Interviewer: The target is a bacterial polymerase beta nucleotidyltransferase domain-containing protein.

Target sequence: MRPKILIDKKEIVKKISDFFKGRNEILFAYIFGSFTEDETFNDVDIGIYLNPESLPTEVFYEVELSNQLEKILKIPVDIVILNKTSDFILHKATKGIMVKNNNDQIRTDYITKHWKMYWDFKDKIREQVMEMKRGNR

Starting minibinder sequence: SMEEQLRFLFDQMAQTLREHGVGSPEFRFVLRRFYRFLKRAIRKNSKKLDALIEEAPPELQPILRQLLDKLLEFVRQ

Designer: Every structure and effect discussed here is predicted, and none rests on binding measurements.

Interviewer: The first step combines Y35->T in the binder's helix 2 with Q66->V and K70->V in helix 4. What happens?

Designer: Predicted binding is far weaker. In the starting design, Y35 lies against target V63 and hydrogen-bonds to N67, Q66 and K70 rest on target F60, and K70 forms a salt bridge with E64. The variant cannot be placed reliably, so its contacts are unknown, though short, branched side chains plausibly lack the reach.

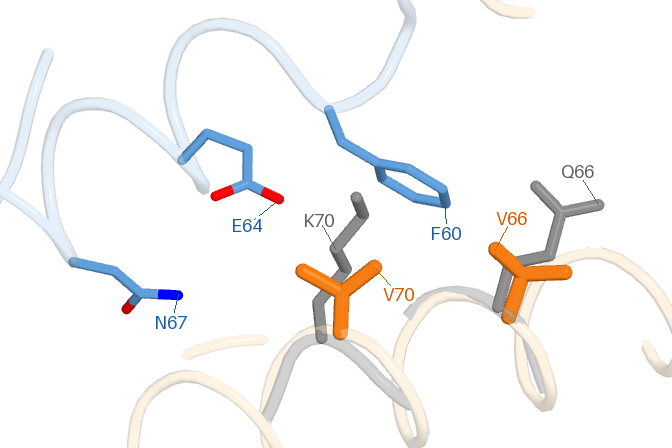
Binder K70->V and Q66->V overlaid on the parent pose near target F60, E64 and N67, with old side chains gray, new ones orange and target residues blue. Dashes in these pictures mark polar contacts in a single prediction; the text follows the consensus of the predictions, so the two can differ.

Interviewer: What about Y35->H alone?

Designer: Computed binding goes down. Histidine keeps the V63 contact and the hydrogen bond to N67, but no longer nestles against N67, and binder K70 loses some contact with target E64. The fit may simply be looser.

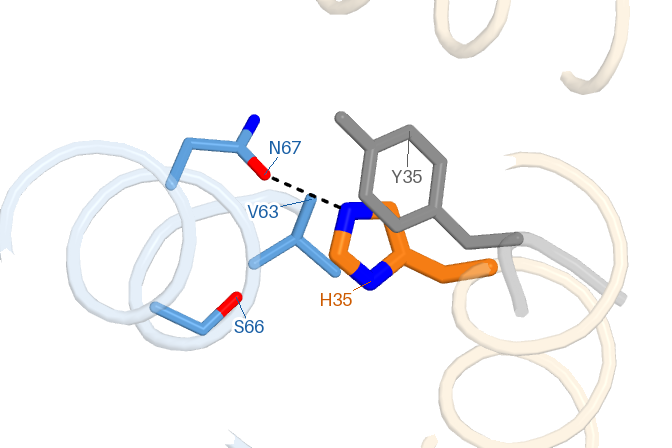
Binder Y35->H beside target V63, S66 and N67.

Interviewer: And S24->E, P25->S and Q77->N, around the start of helix 2 and at the binder's tail?

Designer: The predicted effect is strongly negative. In the parent sequence, P25 touches target K84, Q77 touches K71, and S24 has no regular partner. No dependable pose emerges for the variant, and the replacements cannot be judged separately.

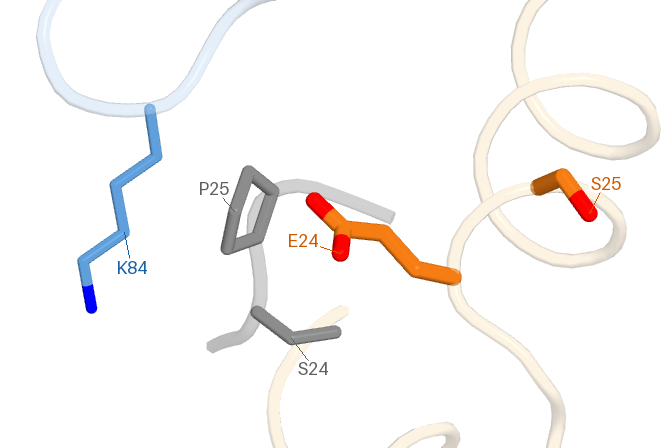
Binder P25->S and S24->E overlaid on the parent pose near target K84.

Interviewer: Suppose Q77->N comes with P25->Q and, in helix 4, I63->L.

Designer: Predicted binding is about the same. Q25 still meets target K84, L63 keeps F60 but loses V59, and the shorter N77 only grazes K71. Binder R32 gains a salt bridge with target E62, perhaps offsetting those losses. The parent sequence stays.

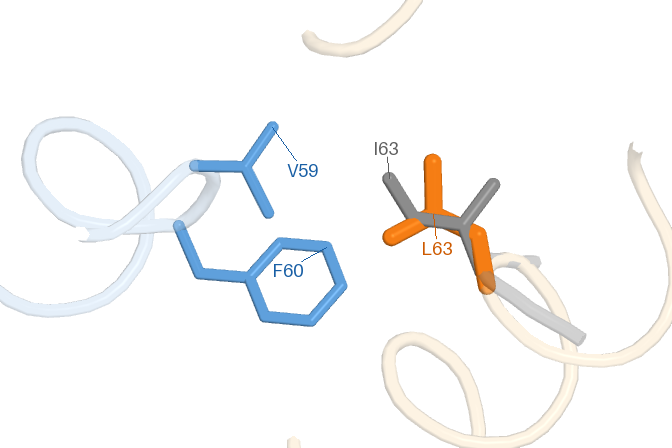
Binder I63->L beside target V59 and F60.

Interviewer: How do F8->Y and Q12->M in helix 1 fare with R36->Q in helix 2?

Designer: The set is expected to reduce affinity. R36 pairs with the target's acidic D43 and D78, whereas neutral glutamine just brushes V77 and D78. Lost charge pairing is a plausible cause, but the helix 1 replacements, though outside the interface, could contribute.

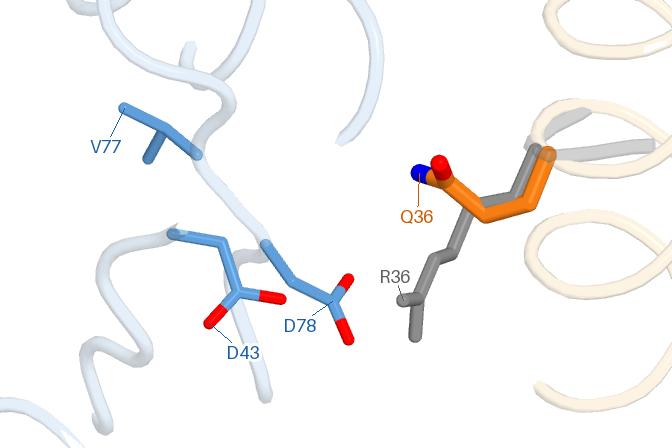
Binder R36->Q near target D43, V77 and D78.

Interviewer: What of R36->Y, with Q66->M and F74->H in helix 4?

Designer: Computed binding hardly moves. Y36 trades salt bridges for hydrogen bonds to target D78 and the V77 backbone. M66 stays on F60, and H74 keeps N67 while hydrogen-bonding to E70. Elsewhere, binder R28 shifts its backbone hydrogen bond from target E58 to P56, and binder I63 loses V59. The exchanges seem to balance, and none is kept.

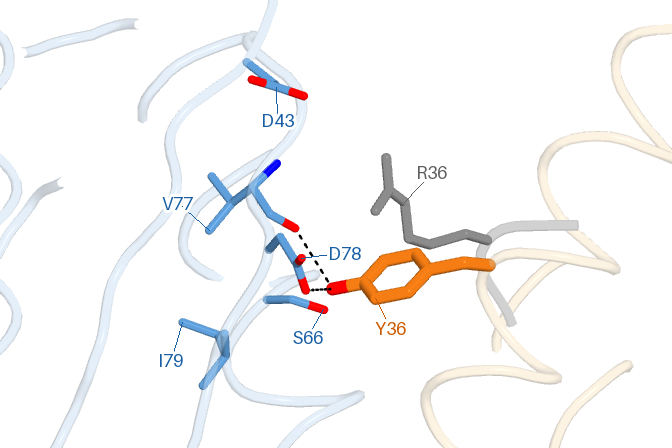
Binder R36->Y among target D43, S66, V77, D78 and I79.

Interviewer: Next is L6->A, in helix 1.

Designer: Predicted binding is stronger, and this becomes the parent sequence. Neither residue has a lasting contact with the target, so the interface doesn't explain the gain. Alanine suits helices and might help the binder's own fold.

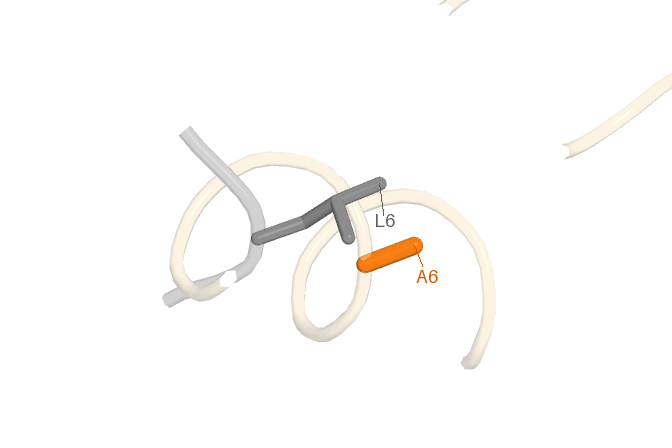
Binder L6->A, with no target residue close enough to draw.

Interviewer: Then F29->Y and Y35->N in helix 2, together with K70->R?

Designer: The combination is computed to be favorable and is carried forward. R70 keeps target F60 and bridges to E58 as well as E64, as arginine's broad charged tip allows. N35 retains V63 and the hydrogen bond to N67, while Y29 makes no stable contact. Binder R32, K39 and F74 gain contact with target V63, N67 and Q68 respectively, while L67 loses V63 and F74 loses E70. No single replacement can take the credit.

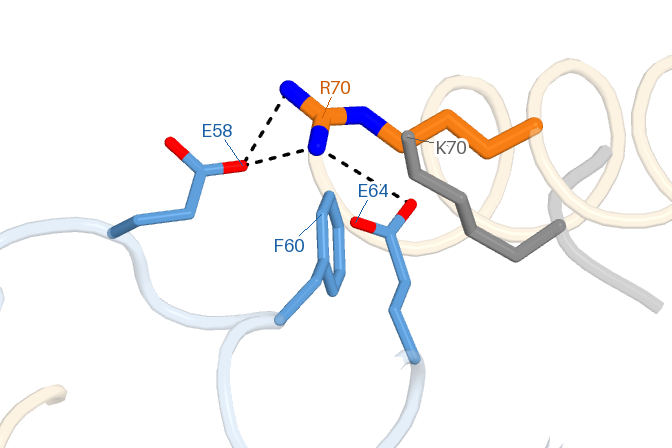
Binder K70->R beside target E58, F60 and E64.

Interviewer: What do Q12->R and L17->K in helix 1 do alongside P25->S?

Designer: The predicted effect is neutral, so they are dropped. The new charges find no target partner, and serine skims target K84 just as proline now does. Binder L31 picks up target V59 without evident benefit.

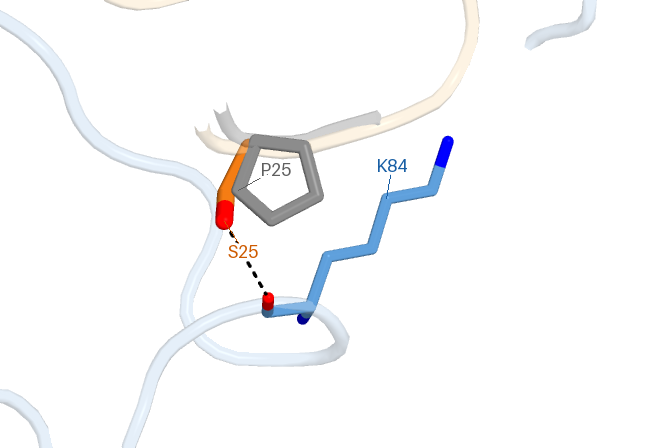
Binder P25->S near target K84.

Interviewer: And Q66->I by itself?

Designer: It is computed to be unfavorable. Both side chains lie against target F60, so the contacts offer no explanation. Branching near the backbone may fit poorly here, which would agree with the earlier sets containing valine and unbranched methionine.

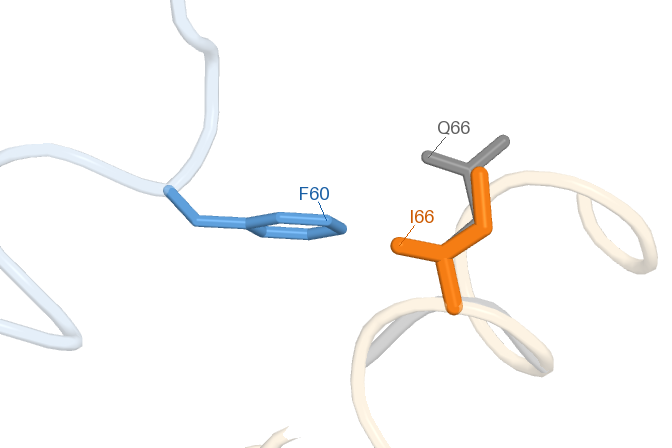
Binder Q66->I beside target F60.

Interviewer: Take E3->D in helix 1, G23->Q in the following loop and R33->Q in helix 2.

Designer: Computed binding goes up, giving a new parent sequence. Glycine has no side chain to offer, while Q23 hydrogen-bonds to the backbone of T57 in a target loop. Positions 3 and 33 stay out of contact. The new bond is the likeliest reason, although it is not tested alone.

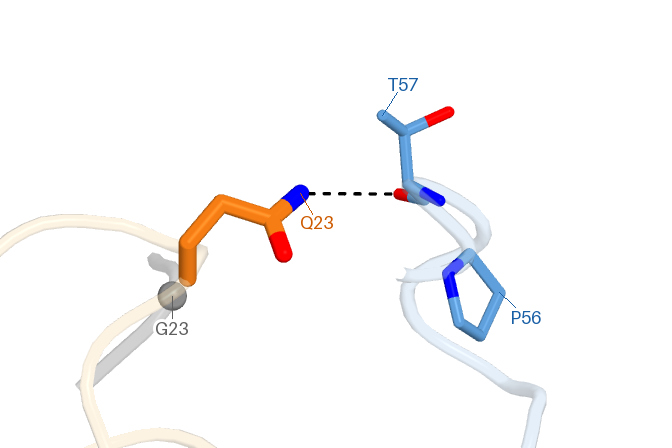
Binder G23->Q near target P56 and T57.

Interviewer: What about A14->L and T16->A in helix 1, with P25->S?

Designer: Predicted binding is much weaker. Positions 14 and 16 don't engage the target, and position 25 still skims K84. Yet binder R32 loses close contact with target V63 and D78, and Q66 leaves F60, although K39 settles against E70. Since P25->S appears in a neutral set too, I suspect the helix 1 replacements disturb the binder's helical arrangement.

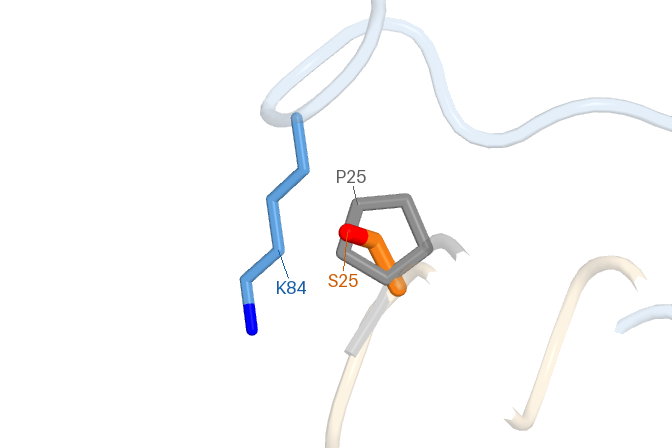
Binder P25->S close to target K84.

Interviewer: How about Q23->H with R28->H and R32->L in helix 2?

Designer: These are expected to reduce affinity sharply. H23 loses the hydrogen bond to target T57. H28 hydrogen-bonds to E62 but gives up that salt bridge and the bond to the E58 backbone. L32 touches V63 and I79 but cannot pair with D78. Binder K39 also loosens against target N67, while L67 regains V63. Hydrophobic contact seems a poor substitute for charge on this acidic surface.

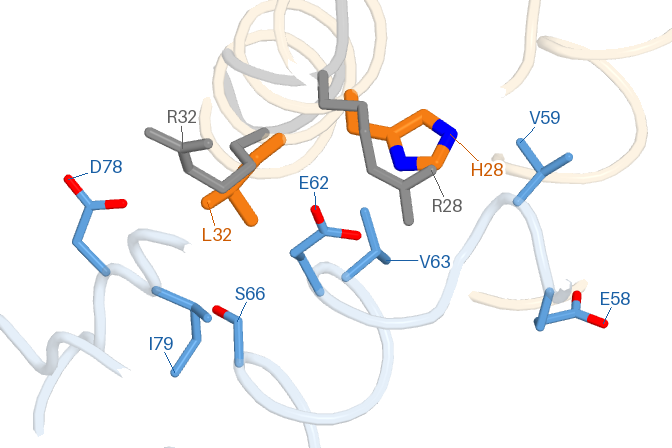
Binder R32->L and R28->H among target E58, V59, E62, V63, S66, D78 and I79.

Interviewer: And L31->I, in the same helix?

Designer: Predicted binding is essentially unchanged. Either hydrophobic side chain covers the ring of target F60, and binder F27 moves closer to V59. Leucine stays.

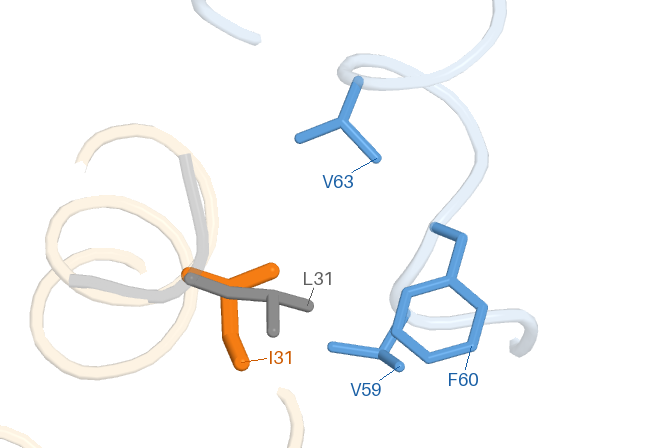
Binder L31->I beside target V59, F60 and V63.

Interviewer: What does R36->Q do on its own?

Designer: Computed binding holds level, and arginine is retained. Glutamine exchanges the salt bridge with target D78 for a hydrogen bond to the V77 backbone. In this parent R36 has no bridge to D43 to lose, which may explain the difference from the earlier set, as may that set's other replacements.

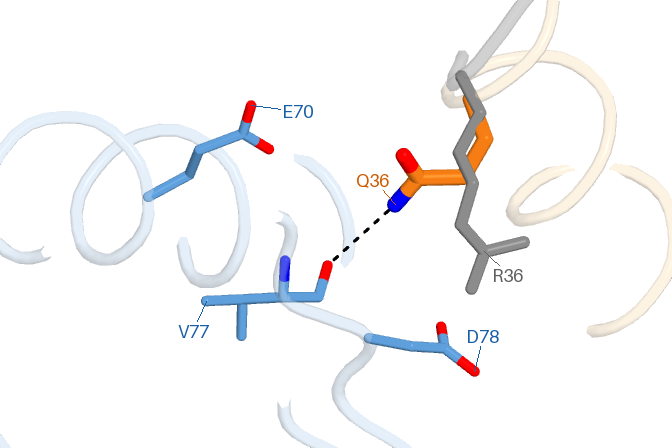
Binder R36->Q near target E70, V77 and D78.

Interviewer: And K44->R, further along helix 2?

Designer: There is no appreciable predicted effect. The charge is conserved and neither residue engages the target, so lysine remains.

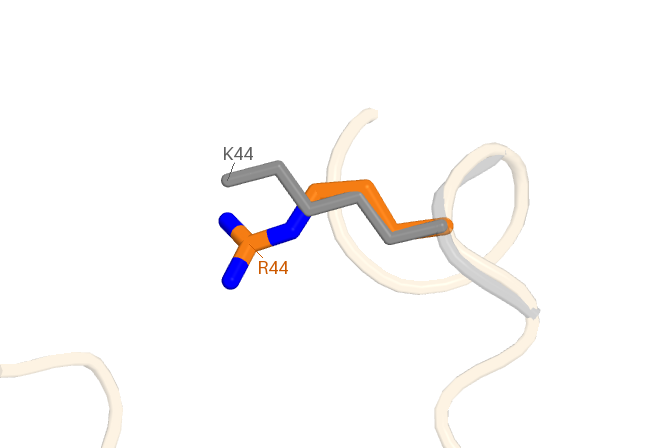
Binder K44->R, with no target residue within drawing range.

Interviewer: Consider N35->F, Q66->V and Q77->V together.

Designer: They are computed to be highly unfavorable, with no trustworthy pose. Phenylalanine cannot make the hydrogen bond that N35 forms with target N67, and valine puts a branched residue where Q66 meets F60. Either might matter more than Q77's faint contact with K71, but that is inference.

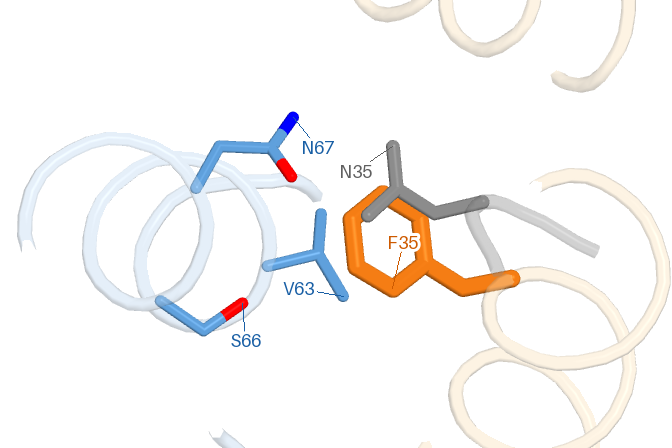
Binder N35->F beside target V63, S66 and N67.

Interviewer: What follows from L31->E and R43->K in helix 2, plus R70->Q?

Designer: Computed binding goes down steeply, and the variant's placement is uncertain. In the parent, L31 covers target F60, R43 pairs with target E70, and R70 bridges to E58 and E64. Lysine preserves its charge, but the other replacements put an acid beside a hydrophobic patch and remove a positive charge, probably a poor match for an acidic target surface.

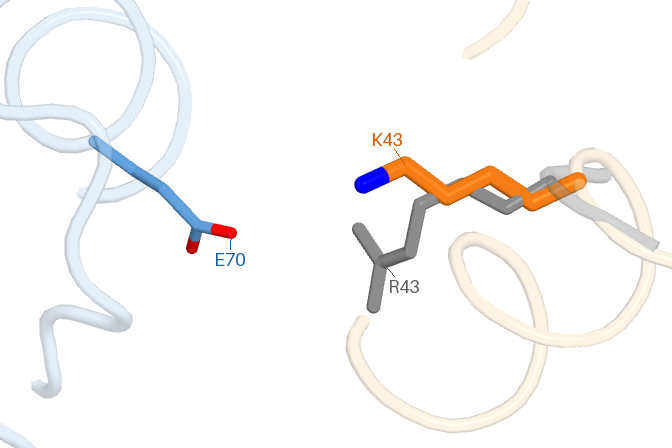
Binder R43->K overlaid on the parent pose near target E70.

Interviewer: And F27->V, early in helix 2?

Designer: The predicted effect is negative, and large. F27 only brushes target V59, so losing that contact hardly accounts for it. The ring may instead support the binder's core and hold the contacting residues in place.

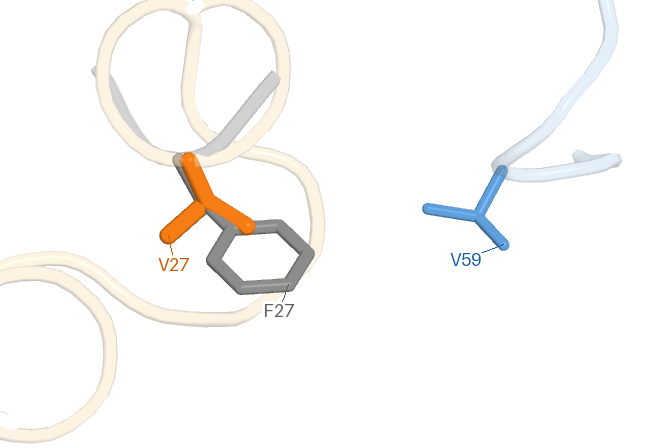
Binder F27->V near target V59.

Interviewer: Which design comes out best overall?

Designer: The one carrying E3->D, L6->A, G23->Q, F29->Y, R33->Q, Y35->N and K70->R. Its predicted binding is far stronger than the starting design's, and its interface is modelled with confidence.

Final sequence: SMDEQARFLFDQMAQTLREHGVQSPEFRYVLRQFNRFLKRAIRKNSKKLDALIEEAPPELQPILRQLLDRLLEFVRQ

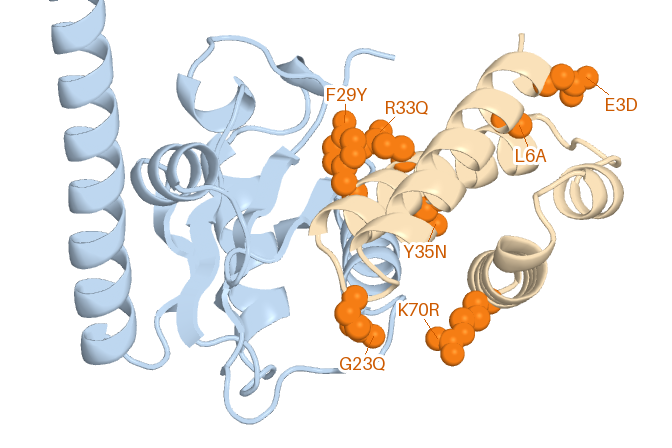
The final complex, with the target pale blue, the binder pale orange and side chains that differ from the start as orange spheres.

Interviewer: So what does this target want from a binder?

Designer: The predictions favor hydrophobic cover for target V59 and F60, surrounded by long, positively charged side chains. Binder V22 meets V59, while L31, I63, Q66 and L67 gather around F60. Binder R28 pairs with target E62, R32 with D78, R70 with E58 and E64, and both K39 and R43 with E70. The charge at position 36 looks more dispensable.

They also favor hydrogen-bonding side chains at binder 23, for the target's T57 backbone, and at 35, for N67, although histidine falls short at 35 and appears in a losing set at 23. Binder F74 lies along target N67, Q68 and K71.

They disfavor branching near the backbone at binder 66 and shrinking F27. On the less certain evidence of combined replacements, they also argue against an acid at 31, removing the positive charges at 28, 32 and 70, and changing A14 and T16 together, even though those helix 1 positions lie outside the interface.